Researcher: The target is a YbaB/EbfC family nucleoid-associated protein from Chloroflexota: MSRQKNKPNKLSKGAGGIKGKFKQIQQLKQMQEEMKKTRSALAKEVVTVVSSEGGVTIEITGDQRVENILISKEFFASVDAKSLEDVLVKSVNEAIEQSQSLAASRLEKLTSGLGLGLS

The starting nanobody, numbered sequentially like the target, is: QVQLQESGGGLVQPGGSLRLSCAASGSTDSILRTGWYRQAPGKQREQVATILRNGNIKYADSVKGRFTISRDNAKNTVYLQMNSLKPEDTAVYYCNARWLDSSGEVVNSWGQGTQVTVSS

Structure prediction before any mutation:
Amino acid sequence: MSRQKNKPNKLSKGAGGIKGKFKQIQQLKQMQEEMKKTRSALAKEVVTVVSSEGGVTIEITGDQRVENILISKEFFASVDAKSLEDVLVKSVNEAIEQSQSLAASRLEKLTSGLGLGLS
Amino acid sequence: QVQLQESGGGLVQPGGSLRLSCAASGSTDSILRTGWYRQAPGKQREQVATILRNGNIKYADSVKGRFTISRDNAKNTVYLQMNSLKPEDTAVYYCNARWLDSSGEVVNSWGQGTQVTVSS
């Protein structure tokens, strides 16, 4: 009978010990699955950044991959290579920052709205 | 202001082929990407194929090798060639364009949708 084996413990005041450890493992697995879903969704989300003066637009995914850059004809005709390079550096870094902020926000919502084993 | 007009949907047997067309008009120079989405009854709308301004192409895993997206810039038209069609491909297919308006805001334009039915 299960009583024979499990009673022993008497050190079992850890009565929640094994059951608590299994619950904790289940919660970690569920968290890992939700994190995988979140990362996969971020790879498909697109953030669009427009340079402050206009003229350059960047599409970047939530996992920081630049997918697309638009340089308007009017802006291209109005700048030299050095000016365009400066705008691109600024715009790409802004796109990376916005992508990182999106990812951080989604991960914070996952962890704070957890319910996973905390309820 | 980007308007989209789809055409080419219809009824086809499994294994058959259809070609969808999406003609864009208006501010077409501001388009960042154009693509096809589909929605089956009771399902969420899903991306099928997208072509970016730079020519890069993205496909849903379920259609890779069977569907081909292409673009004719002179006609401002994007095509979806659908081969080896399966009953699971039955859906309303929507053209979408993601573009910048004159104030620099990102806008999505959608076509009205065209029905594709694959029935044995």

Modeller: Every structure and outcome here is a computed prediction, not a laboratory measurement.

Researcher: Take D to Y at position 29, R to L at 53 and N to S at 56. Binder D29 forms a salt bridge with target K73, R53 rests against target L70, and N56 grazes target E67. Do these replacements make the binder stickier?

Modeller: No, far less sticky in the prediction, with no reliable placement on the target. Losing the salt bridge may contribute, but the three effects can't be separated. The start remains the working design.

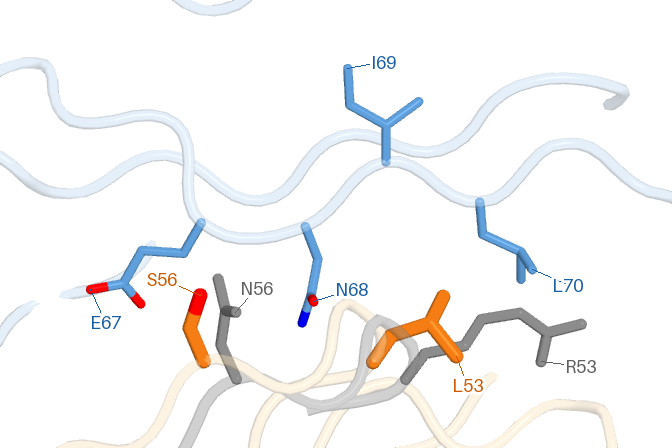
R to L at 53 and N to S at 56 near target E67 and L70, with old side chains gray, new ones orange and target residues blue. Dashes in these pictures mark polar contacts in a single prediction; the discussion ignores those that don't recur across predictions.

Researcher: Tighter or looser binding after S to T at position 30, L to N at 52 and R to K at 53? S30 brushes target L70, L52 lies against target E67, and R53 meets target L70.

Modeller: Much looser, as modelled, and the binding position is uncertain. Two replacements are conservative, so the polar amide at 52 is a suspect, though this design can't single it out.

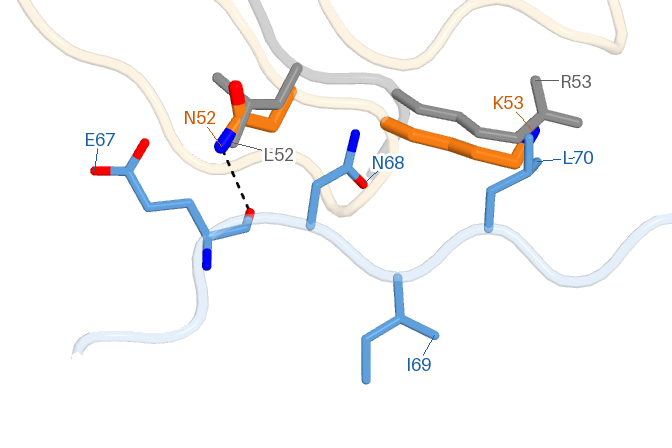
L to N at 52 and R to K at 53, beside target E67, N68 and L70.

Researcher: Binder L32 touches target T57, E59 and L70, and its backbone hydrogen-bonds to target N68. N54 bonds to target E67's backbone, and K58 pairs with E67's charge. Say what L to Y at position 32, N to Y at 54 and K to S at 58 do to the interaction.

Modeller: They are predicted to loosen it greatly, leaving no dependable complex. Two added rings could crowd the interface, and serine cannot keep the salt bridge.

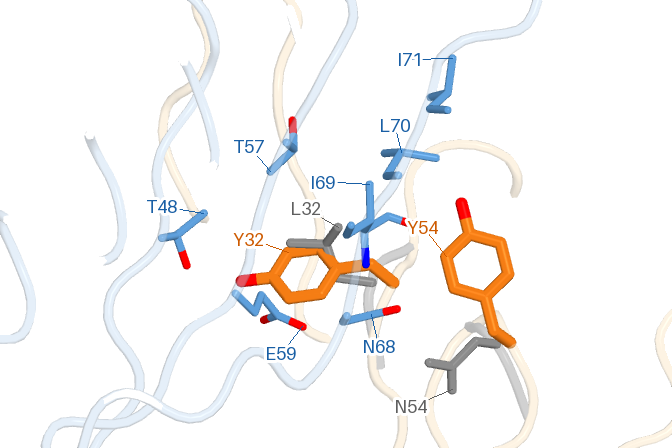
L to Y at 32 and N to Y at 54, overlaid on the earlier pose near target T57, E59, N68 and L70.

Researcher: Is binding impaired by D to S at position 29, K to M at 58 and L to V at 100? D29 and K58 pair with target K73 and E67, respectively, and L100 rests on target T57.

Modeller: Yes, predicted binding is severely impaired, and no clear arrangement emerges. Removing two salt bridges is a plausible cause, so this says little about valine itself.

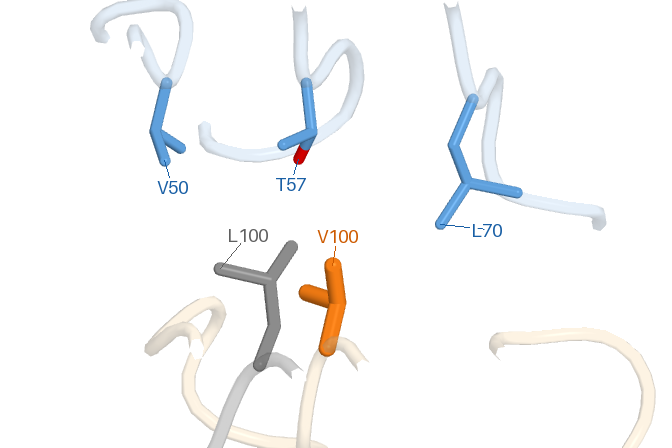
L to V at 100, with target V50, T57 and L70.

Researcher: What is the expected affinity change for L to N at position 52 alone, where leucine lies against target E67?

Modeller: A large predicted decrease, with the binder no longer reliably placed. This replacement is enough by itself. The two residues are similar in size, so nonpolar character probably matters: leucine can cover the hydrocarbon stem of a glutamate.

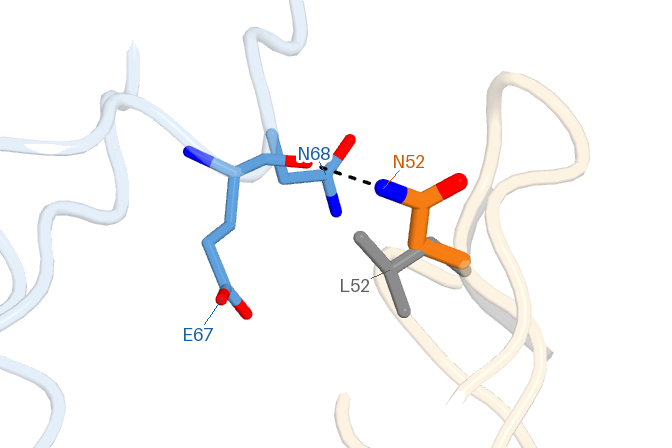
L to N at 52, next to target E67 and N68.

Researcher: Judge R to K at position 33, L to R at 52 and R to G at 98: does binding drop? R33 forms salt bridges with target E59 and E67, L52 touches E67, and R98 pairs with E59 and hydrogen-bonds to target T48.

Modeller: Yes, predicted binding drops sharply, without a trustworthy pose. Position 52 again loses its nonpolar side chain, glycine cannot make R98's bonds, and lysine may struggle to span two glutamates.

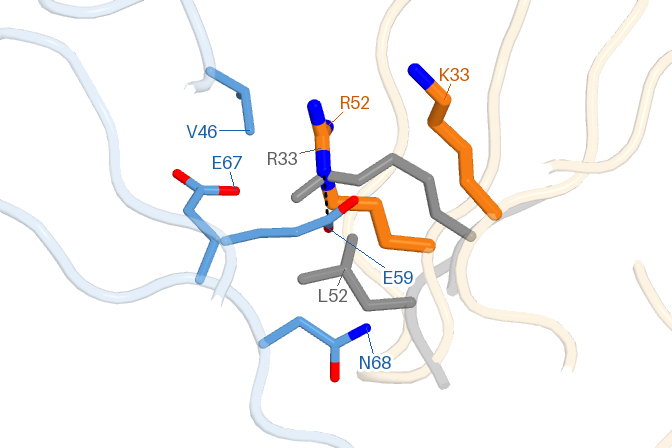
R to K at 33 and L to R at 52, near target E59, E67 and N68.

Researcher: Do S to R at position 30, R to H at 98 and G to E at 104 make it stickier? S30 and G104 only skim target L70 and V50, respectively, while R98 holds target T48 and E59.

Modeller: No, it is computed to be far less sticky, with its position unresolved. Histidine is shorter than arginine and mostly neutral, so it may lose the E59 pairing, though the other replacements could also hurt.

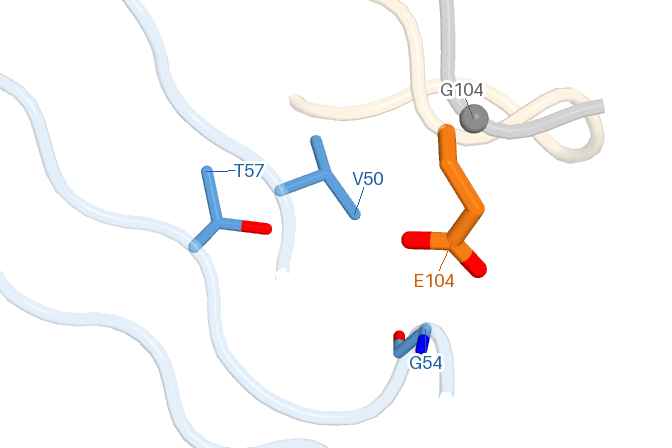
G to E at 104, with target V50, G54 and T57.

Researcher: Tighter or looser after N to D at position 56, where asparagine grazes target E67?

Modeller: Looser, in the prediction. D56 keeps no steady target contact, although binder R53 gains a backbone hydrogen bond to target N68. Repulsion between the aspartate and E67 is the likely reason. The start is still the working design.

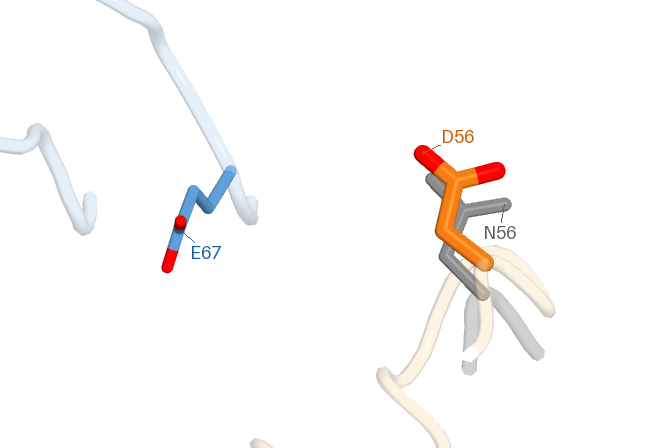
N to D at 56, beside target E67.

Researcher: Say what L to W at position 32, K to H at 58 and L to I at 100 do to the interaction. L32 nestles among target T57, E59, N68 and L70, K58 pairs with target E67, and L100 touches T57.

Modeller: They loosen the modelled interaction greatly, and no credible placement remains. Tryptophan may be too bulky for that niche, and histidine is a poor substitute for lysine's charge.

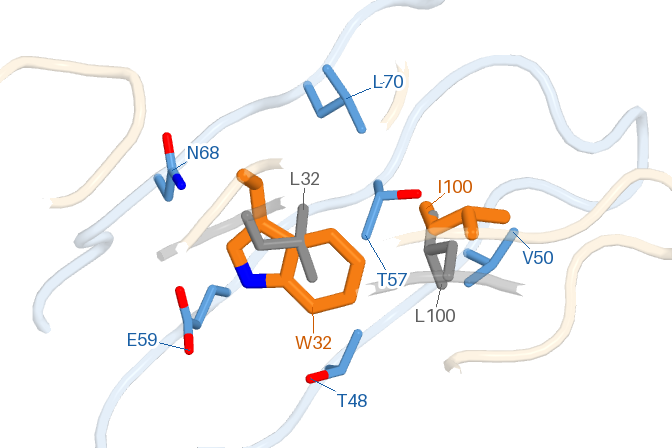
L to W at 32 and L to I at 100, near target T57, E59 and L70.

Researcher: Is binding impaired by N to S at position 54 and G to N at 104? N54 hydrogen-bonds to target E67's backbone, and G104 has little contact with target V50.

Modeller: Not at all; predicted binding is enhanced. S54 keeps the E67 bond, and the backbones of binder S54 and R53 now both bond to target N68. N104 settles against V50. The smaller serine may let CDR2 sit closer while asparagine fills empty space, but either could account for the gain. This becomes the working design.

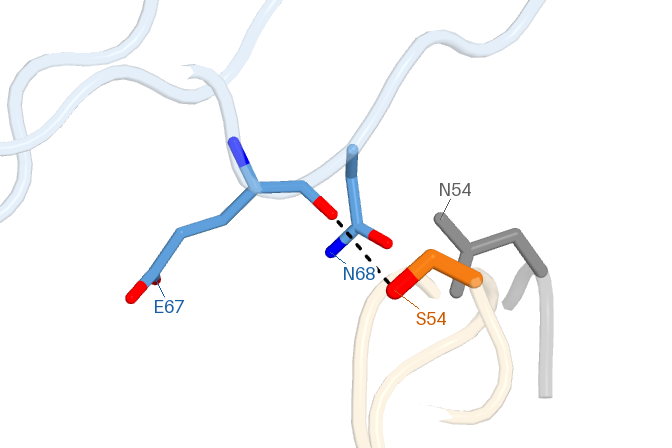
N to S at 54, with target E67 and N68.

Researcher: What affinity change is expected for R to H at position 53? R53 leans on target L70, and its backbone bonds to target N68.

Modeller: A predicted increase. H53 keeps the L70 contact but loses the backbone bond. Meanwhile, binder L32 gains contact with target T57, S54 presses against N68, and N56 bonds to target E67's backbone. A compact ring probably suits the nonpolar L70 and lets neighbouring residues settle. H53 joins the working design.

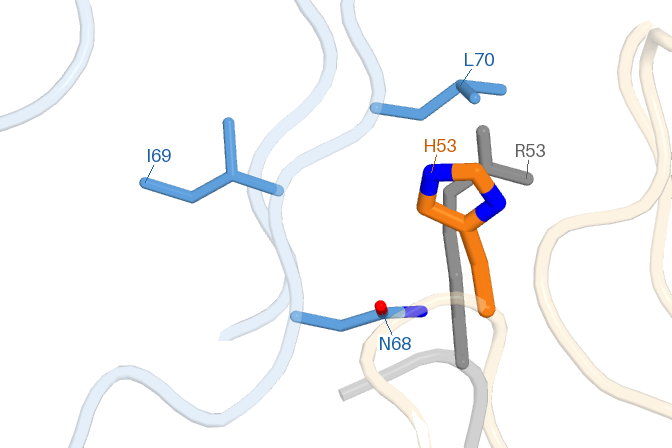
R to H at 53, near target N68, I69 and L70.

Researcher: Judge S to G at position 30, where serine just brushes target L70: does binding drop?

Modeller: No, it holds about steady in the prediction. Glycine brushes L70 too, which suggests the hydroxyl contributes little. The working design keeps S30.

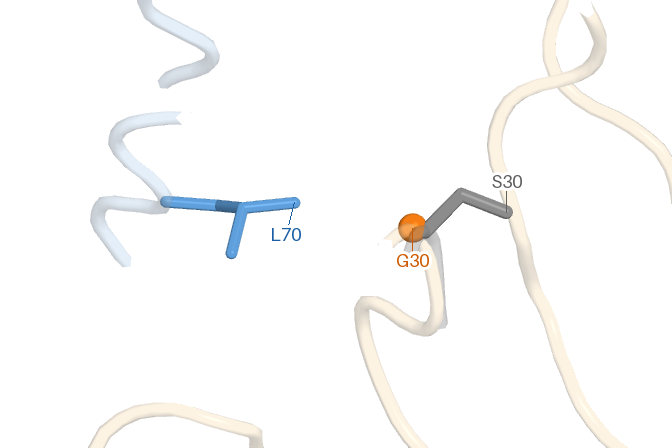
S to G at 30, beside target L70.

Researcher: Do D to Y at position 29, S to L at 30 and L to G at 52 make it stickier? D29 touches and pairs with target K73, S30 skims target L70, and L52 now covers target E67 and N68.

Modeller: No, predicted stickiness falls a long way. L30 does nestle against L70, but Y29 has no lasting contact and G52 only grazes N68. Binder H53 and S54 gain bonds to N68, and K58 leans on E67. However, S54 loses its E67 bond and its snug fit against N68, and L32 leaves target E59. The gains apparently cannot offset these losses.

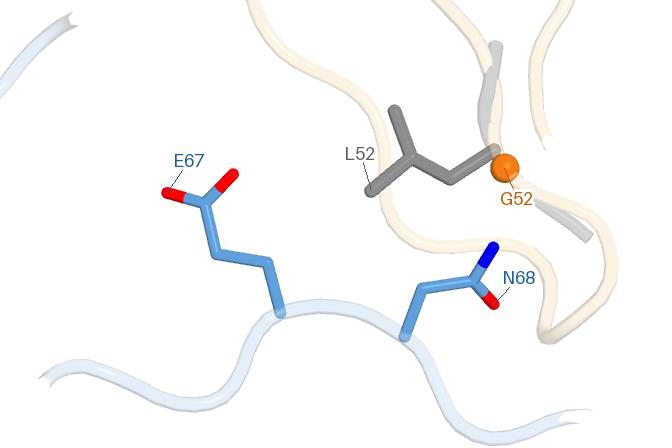
L to G at 52, with target E67 and N68.

Researcher: Tighter or looser after L to K at position 32 and N to Y at 104? L32 sits among target T57, E59, N68 and L70, and N104 rests on target V50.

Modeller: Much looser, by prediction, with no dependable pose. Despite the nearby E59, lysine may be costly to bury in leucine's place, or the tyrosine may not fit.

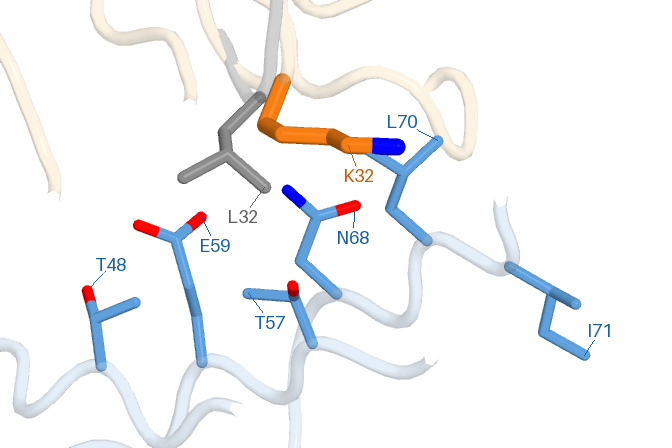
L to K at 32, overlaid on the earlier pose near target T57, E59, N68 and L70.

Researcher: Say what N to L at position 56, R to K at 98 and L to V at 100 do to the interaction. N56 bonds to target E67's backbone, R98 holds target T48 and E59, and L100 touches target T57.

Modeller: They tighten the predicted interaction. L56 trades the hydrogen bond for side-chain contact with E67, K98 keeps both the T48 bond and the E59 salt bridge, and V100 still meets T57. Leucine may cover E67 without aspartate's repulsion, though no single replacement can be credited. All three enter the working design.

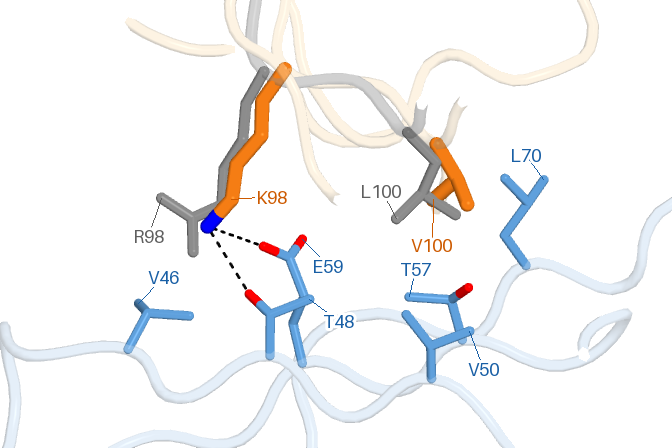
R to K at 98 and L to V at 100, with target T48, T57 and E59.

Researcher: Is binding impaired by L to Y at position 32, R to N at 33 and L to Y at 56? L32 fills its niche by target T57, E59 and L70, R33 bridges E59 and target E67, and L56 lies against E67.

Modeller: Yes, heavily in the prediction, and the binder's placement becomes uncertain. Asparagine cannot make R33's salt bridges, and either ring might cause crowding.

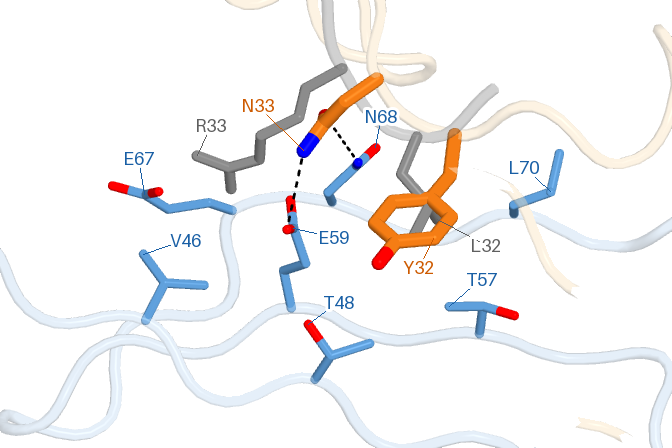
L to Y at 32 and R to N at 33, near target T57, E59, E67 and L70.

Researcher: What is the expected affinity change for D to R at position 29 and L to M at 32? D29 pairs with target K73, while L32 touches target T57, E59 and L70 and bonds to target N68.

Modeller: A predicted decrease. M32 keeps leucine's contacts and also lies against N68, and binder K98 gains contact with target T48. R29 still touches K73, but like charges replace the salt bridge, which is the likelier cause. Neither replacement is kept.

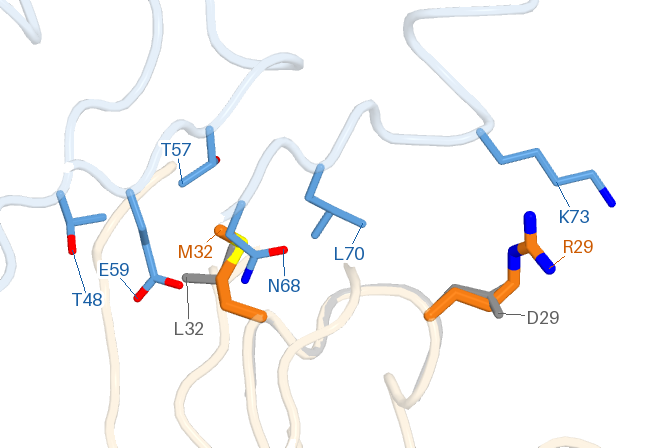
D to R at 29 and L to M at 32, with target T57, E59, L70 and K73.

Researcher: Which design comes out best overall?

Modeller: The working design, with H53, S54, L56, K98, V100 and N104. It has a confidently modelled interface and far better predicted binding than the start: QVQLQESGGGLVQPGGSLRLSCAASGSTDSILRTGWYRQAPGKQREQVATILHSGLIKYADSVKGRFTISRDNAKNTVYLQMNSLKPEDTAVYYCNAKWVDSSNEVVNSWGQGTQVTVSS

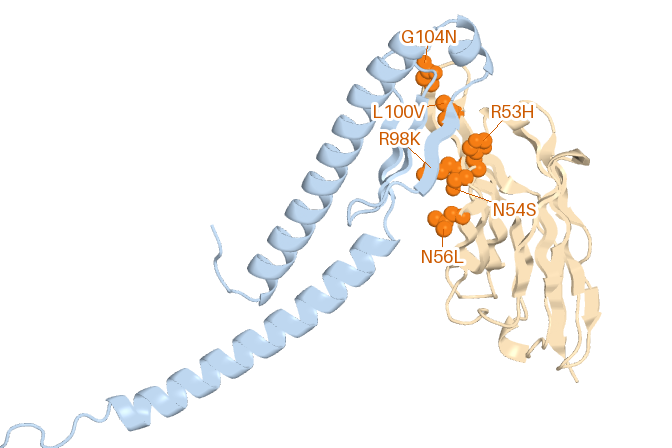
The final complex, with the target pale blue, the binder pale orange and side chains that differ from the start as orange spheres.

Researcher: What does this target want from a binder?

Modeller: The predictions favor complementary charges around snug, medium-sized side chains along the target's strands. Binder D29 meets K73 on a target helix, while R33, K58 and K98 pair with target E59 and E67. Binder L32 fits among target T57, E59 and L70, and L52 and L56 cover target E67. A compact ring at 53 suits target L70, and a small polar residue at 54 bonds to target E67 and N68. In CDR3, V100, N104 and V106 rest on target T57, V50 and T48, respectively.

The clearest things to avoid are losing the nonpolar side chain at 52 and putting an acid at 56. The predictions also disfavor broken salt bridges and aromatic or charged residues at 32, though that evidence comes only from combined replacements.